The target was a GGDEF domain-containing protein from Nitrosopumilaceae, possibly just one domain of it: MHLDVDDLTSKRKTSSPYEISSIIFELYSKMAKFFLERNSLTFFMGGDNFMVVSNDDAKNSVQNFIDIVKKDDKISLNCGIGNGNSGREAVKLATKSLDTIREIRDSGKEKPEVYELSC

The starting design was a minibinder of 89 residues: SLKGEKELRALVKKLGLNPDEVVASVKEQAAEMAKFLKDNGLADISEDEVFSKIAEALVENSSGDTDPFSFINKSGGVIPDVLLDIMDN

Predicted starting complex, target first:
Amino acid sequence: MHLDVDDLTSKRKTSSPYEISSIIFELYSKMAKFFLERNSLTFFMGGDNFMVVSNDDAKNSVQNFIDIVKKDDKISLNCGIGNGNSGREAVKLATKSLDTIREIRDSGKEKPEVYELSC
Amino acid sequence: SLKGEKELRALVKKLGLNPDEVVASVKEQAAEMAKFLKDNGLADISEDEVFSKIAEALVENSSGDTDPFSFINKSGGVIPDVLLDIMDN
């Protein structure tokens, strides 16, 4: 899975760099704990981007994580899911899925929070 | 000490970061990565070997850095790249 923070650019305009970094660091910690309990590894990719190397159990729980973070921290997340024959192919598909969410948003349509592609 | 640990500690200290904290973090991630790989039948690799791969990759990719922020940003790509290399081989 590849996740990014929705509306981070808006928060950067109204918050100091130290506040943004603190928000991202706390989010990373929560994400890592949530997915570790689900046999998944979470990586900080820089900026507001995260990657979770996951199984089907963690994949099925990602909407719950998104909902928790939205309720508790007022942070909206997007998640692109990729299923591939290799780890690198899965990452490429996950990134493409996230780009698809962004394309739907940019077209002015109602975007999903989670999108999935498989090879 | 583990292979690559001395070099990682030297790099981290030069950047002004705490070597003990960085090494502990990398060891924890290596343990989690090794467990993930074994539990999912992807590889049978020891924590110590995973740590050495991560440490060597971090040193290689950050040896020219002069600021700790650049190191932290690069580590976000280096560590998962080690995992993906293990999974694909």

The site centered on a hydrophobic patch formed by the target's strand residues L41, F43, M51 and V53. Beside it lay a loop carrying N39 and a helix carrying G87, R88 and V91. The binder's helix 2 brought M33 and F36 to this surface, while helix 4 supplied I79, P80, L83, L84 and M87, along with three aspartates near the target's R88. Nothing here was measured, and every structure and outcome came from computational prediction. Each step was made on the best design so far, the incumbent, and compared with it.

The first step was D88->E in helix 4. The binder's aspartate had formed a salt bridge with the target's R88 and a hydrogen bond to the backbone of its G87. The variant's predicted interaction kept the strength of the incumbent, which stayed in place. Glutamate retained the salt bridge and lay against R88, but the backbone hydrogen bond disappeared, as did the contact between the binder's M87 and the target's V53. Keeping the negative charge may have been enough to accommodate the longer side chain.

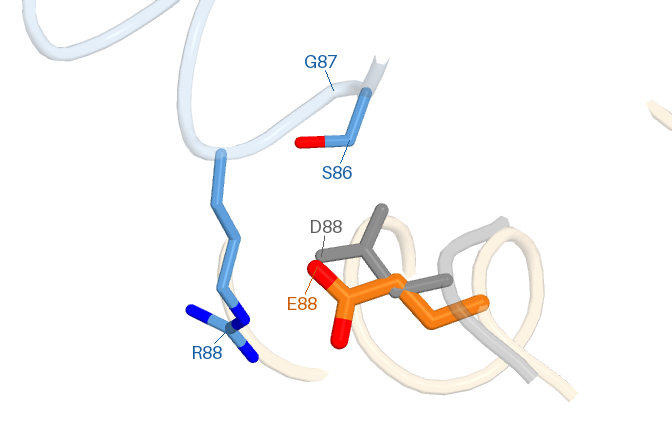
The binder's D88->E beside target S86, G87 and R88, with the old side chain in gray, the new one in orange and the target's residues in blue. Throughout, dashed lines are the polar contacts of just the one model drawn; the description keeps to bonds found in a majority of the models.

Next came M87->F, at a helix 4 methionine that had rested on the target's V53. With this change the binder was predicted to bind worse, and the methionine was kept. The phenylalanine could not be placed with confidence, so there were no contacts to explain the result. A rigid ring may simply have been harder to fit than a flexible chain.

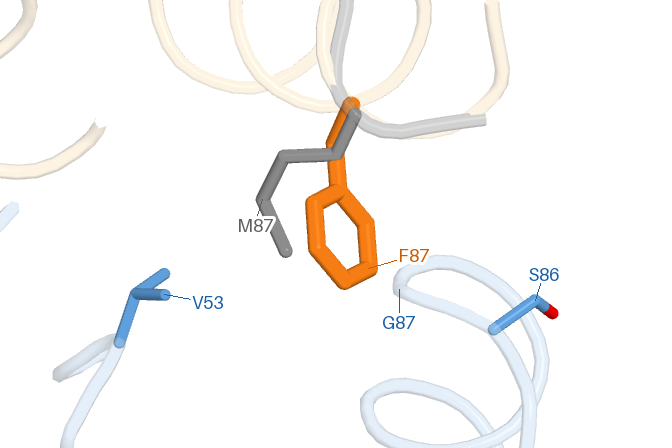
M87->F on the binder, shown with target V53, S86 and G87.

Step three, Q29->Y, replaced a helix 2 glutamine that had no consistent contact with the target. The modelled interface became neither stronger nor weaker, leaving the incumbent unchanged. The tyrosine formed a hydrogen bond to the target's Y28, and the binder's D88 gained one to the backbone of target R88. However, the binder's L83 lost touch with target L41, so gains and losses may have cancelled.

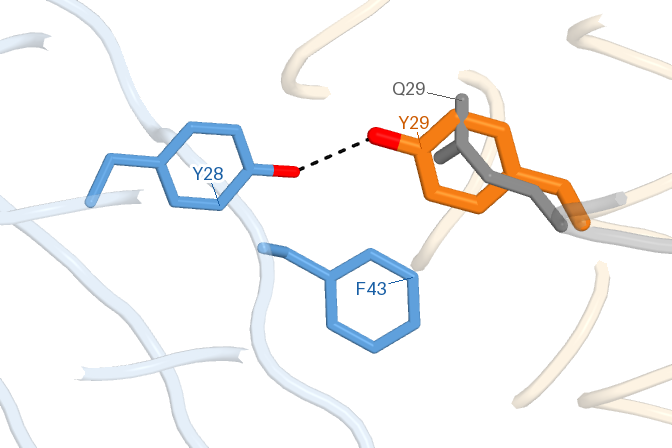
Q29->Y on the binder, near target Y28 and F43.

Step four combined F36->W and L84->P. The binder's F36 had packed against target N39, L41 and V53, and its L84 against target G87, R88 and V91. The predicted interaction lost strength against the incumbent, and the pair was dropped. Neither new residue had a reliable modelled position. Proline lacks the backbone NH that a helix needs, and tryptophan demands extra room, but this step alone could not assign the loss to either.

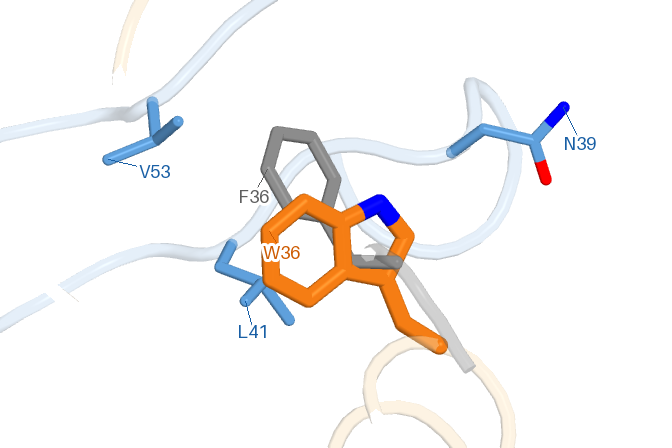
The binder's F36->W, with target N39, L41 and V53.

D85->V then removed a helix 4 aspartate that had made a salt bridge with the target's R88. The binder was expected to bind about equally well, and the change was not adopted. The valine's placement was uncertain, which limited interpretation. That salt bridge may have been dispensable while the binder's D81 and D88 remained available to the same arginine.

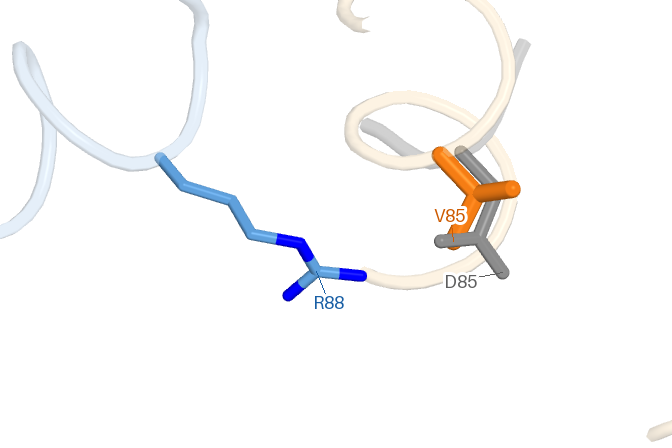
D85->V on the binder, opposite target R88.

Step six was D88->H, again replacing the binder aspartate that engaged the target's R88 and the backbone of G87. The computed interface became weaker, so aspartate stayed. No dependable pose emerged for the histidine. Since glutamate had been tolerated here, a reasonable inference was that this position preferred a negative charge next to the arginine.

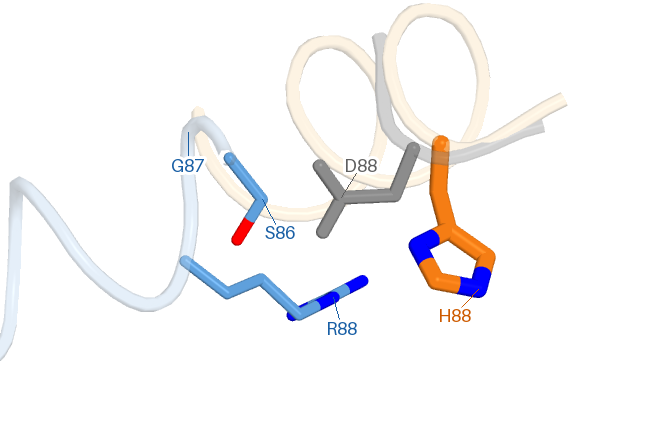
D88->H on the binder, alongside target S86, G87 and R88.

Step seven, P80->L, changed a helix 4 proline that had sat against the target's F43 and M51. The predicted interaction gained a great deal of strength, and this variant became the incumbent. Leucine kept both partners and also reached the target's M45, while the binder's D88 picked up a hydrogen bond to the backbone of target R88. The longer hydrophobic side chain probably covered the patch more completely. Replacing proline may also have steadied the helix.

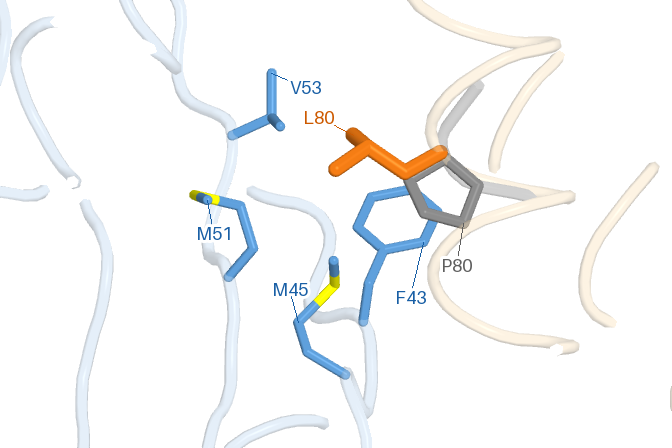
The binder's P80->L among target F43, M45, M51 and V53.

Working from the L80 design, step eight paired E32->F with M33->W in helix 2. The glutamate had lain against the target's L36, and the methionine against its L41. Binding was predicted to be far worse, and both changes were discarded. The model could not settle on a position for either ring. Two bulky neighbors might have crowded this face of the helix, although their separate effects were unknown.

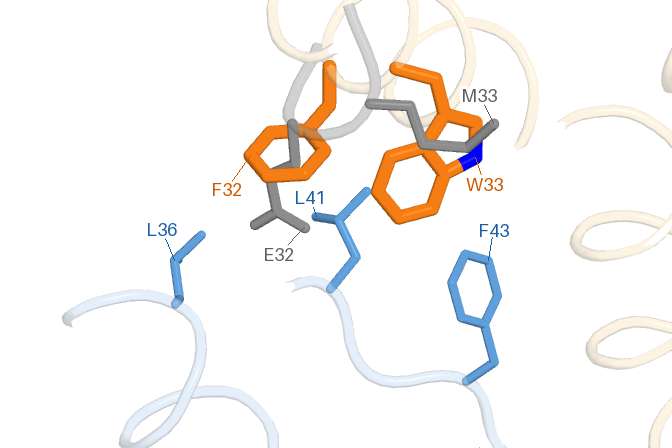
E32->F and M33->W on the binder, with target L36, L41 and F43.

Step nine, F36->A, cut back the binder ring that had contacted target N39, L41 and V53. The modelled interface weakened, and the incumbent stood. Alanine reached only L41. Elsewhere, the binder's M33 gained contact with target F43, and its N40 formed a hydrogen bond to the backbone of target N39. These additions apparently could not make up for the surface that the ring had covered.

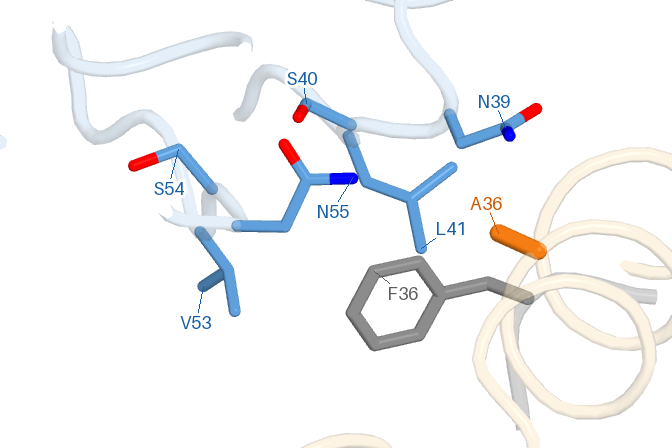
The binder's F36->A, shown with target N39, S40, L41, V53, S54 and N55.

G76->I followed, at a binder glycine in helix 4 that had only grazed the target's F43, F44 and M45. The variant's computed interaction lost much of its strength, so glycine was retained. Isoleucine did pack against target F44, and the binder's F36 gained contact with target S40, but its E32 came away from target L36. Changes so far from the substitution suggested that the binder had shifted. Glycine probably allowed a close approach to the target's strand that a branched side chain obstructed.

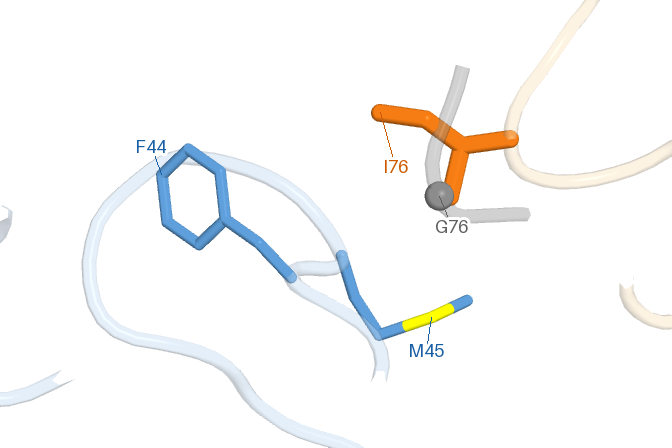
G76->I on the binder, next to target F44 and M45.

Step eleven made F36->W by itself, replacing the phenylalanine that rested on target N39, L41 and V53. The binder was predicted to bind better, and the design with W36 and L80 became the incumbent. Tryptophan preserved those contacts, extended to target S54, and hydrogen bonded to both the backbone and side chain of target N39. The binder's N40 also bonded to N39, although its E32 lost contact with target L36.

An indole offers a broad ring and an NH donor, which likely suited this boundary between hydrophobic strand and polar loop. The predicted order of alanine, phenylalanine and tryptophan fitted that reading. It also made L84->P the likelier cause of the loss in step four, though that comparison had been made before L80 was introduced.

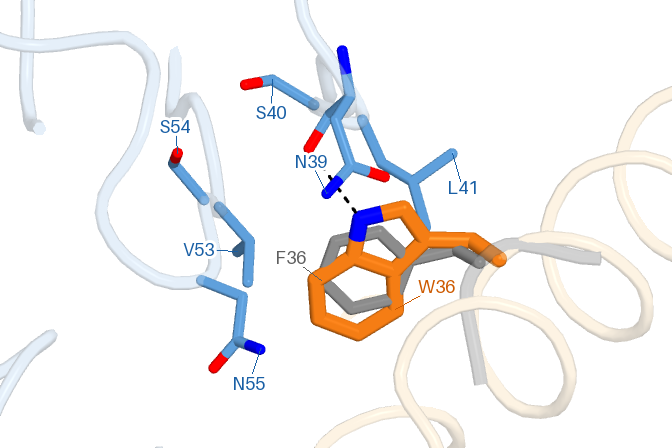
F36->W on the binder, surrounded by target N39, S40, L41, V53, S54 and N55.

Step twelve was G77->A, at a binder glycine that had lightly brushed the target's F44 and M45. The predicted interface became neither stronger nor weaker, and the incumbent was unchanged. The added methyl group packed against M45. There seemed to be room for a small side chain here, but the extra contact brought no evident benefit.

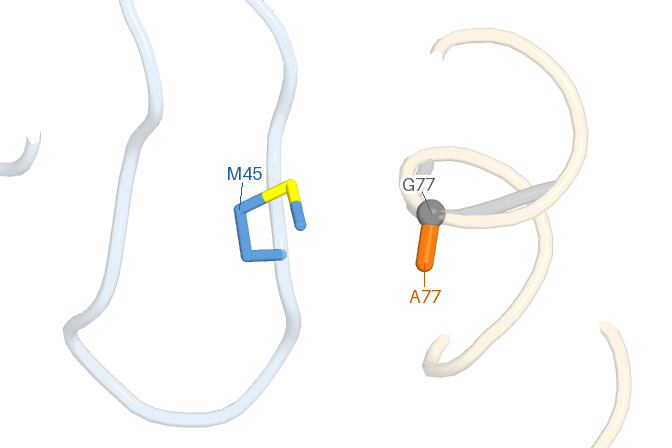
The binder's G77->A beside target M45.

Step thirteen joined Q29->I with D88->M. In the incumbent, the binder's Q29 made only glancing contact with target T42 and F43. Its D88 lay against target S86 and hydrogen bonded to the backbone of G87 and R88. The modelled interaction lost strength, and neither change was carried forward. Isoleucine found no lasting partner, methionine only skimmed R88, and the binder's L83 lost its contact with target L41. Removing the aspartate's polar bonds was a plausible cause, consistent with the histidine result, but the isoleucine could also have contributed.

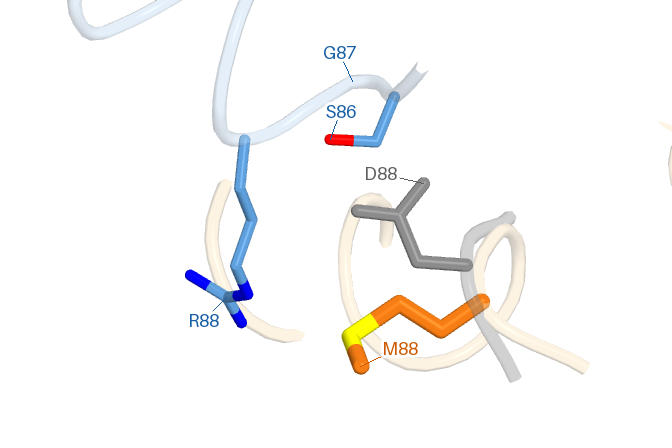
D88->M on the binder, with target S86, G87 and R88.

N73->W then enlarged a binder asparagine in helix 4 that had packed against the target's G46. Binding was expected to be worse, and asparagine stayed. Tryptophan touched the same glycine and gained no new partner. The contacts did not explain the loss, though a small polar residue may have been a better match for the exposed backbone there.

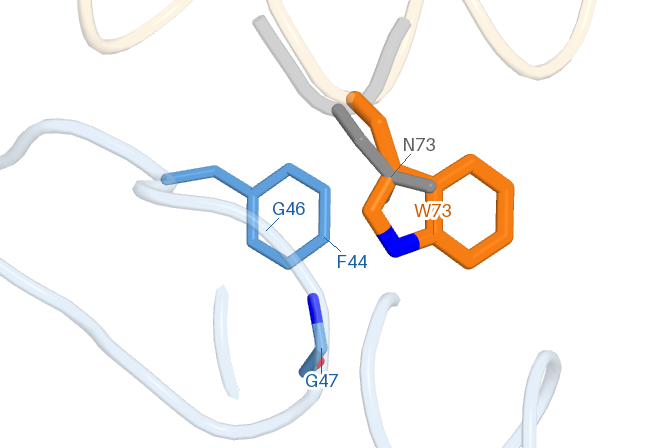
N73->W on the binder, near target F44, G46 and G47.

Step fifteen, D81->Q, neutralized a binder aspartate that had held the target's R88 through a salt bridge and a backbone hydrogen bond. The computed interface was about as strong as before, so the incumbent remained. Glutamine made only marginal contact with the arginine. As at the binder's position 85, this charge appeared individually dispensable, perhaps because other aspartates were close by.

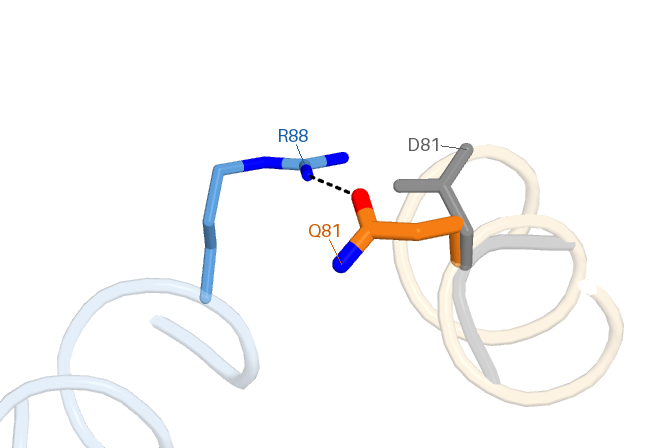
The binder's D81->Q opposite target R88.

Step sixteen combined Q29->K and D81->N. The binder's Q29 had just brushed target T42 and F43, while its D81 had made the salt bridge and backbone hydrogen bond with target R88. The predicted interaction gained strength, and this variant became the incumbent. Lysine hydrogen bonded to the backbone of T42 and packed against F43, asparagine hydrogen bonded to R88, and the binder's E32 regained contact with target L36. Lysine's long hydrocarbon stem and terminal amine seemed well matched to an aromatic ring beside an available backbone carbonyl. Neither change was tested alone, however, so the credit belonged to the pair.

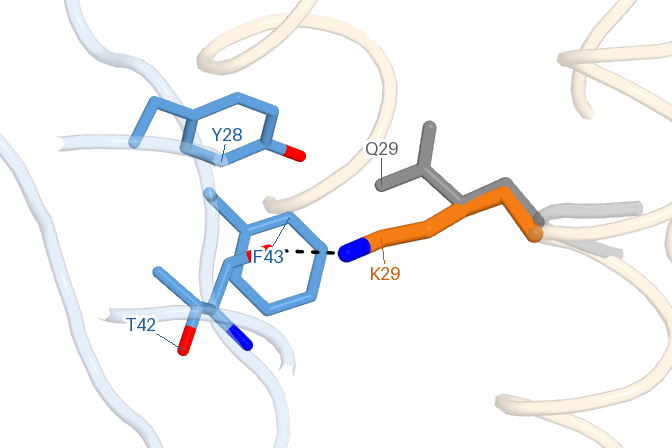
Q29->K on the binder, with target Y28, T42 and F43.

The best design overall carried Q29->K, F36->W, P80->L and D81->N. Its modelled interface was confident, and it was predicted to bind far better than the starting design.

Its sequence was: SLKGEKELRALVKKLGLNPDEVVASVKEKAAEMAKWLKDNGLADISEDEVFSKIAEALVENSSGDTDPFSFINKSGGVILNVLLDIMDN

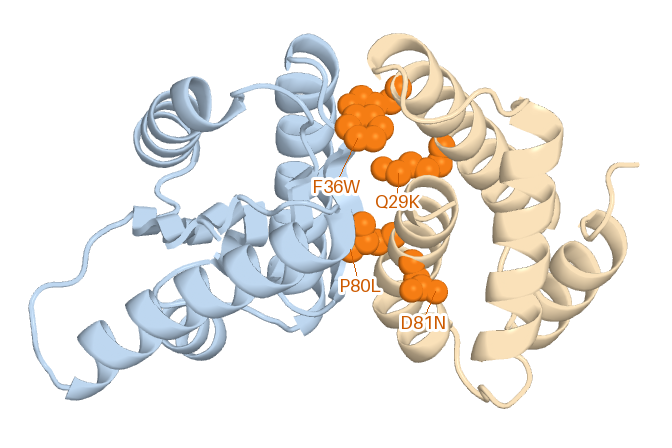
The whole final complex, with the target in pale blue, the binder in pale orange and the side chains that differ from the start as orange spheres.

Taken together, the predictions favored hydrophobic coverage of the target's L41, F43, M45, M51 and V53. Leucine at binder position 80 gave the largest predicted gain, alongside the binder's M33, I79 and L83, while its L84 covered target G87, R88 and V91. Binder position 36 favored tryptophan, which could both pack and hydrogen bond near target N39, supported by the binder's N40. Position 76 favored glycine, whose backbone hydrogen bonded to that of target F44 in the final model. Around the target's R88, an acidic residue was preferred at binder position 88, whereas positions 81 and 85 each tolerated a neutral one. K29 and N81 were favored together.

The predictions argued against isoleucine at binder position 76, alanine at 36, histidine at 88, large rings at 73 or 87, aromatic residues at 32 and 33 together, and probably proline at 84. Extra bulk was favored where it extended existing packing, at 36 and 80, and a new contact alone was no guarantee of a stronger predicted interface.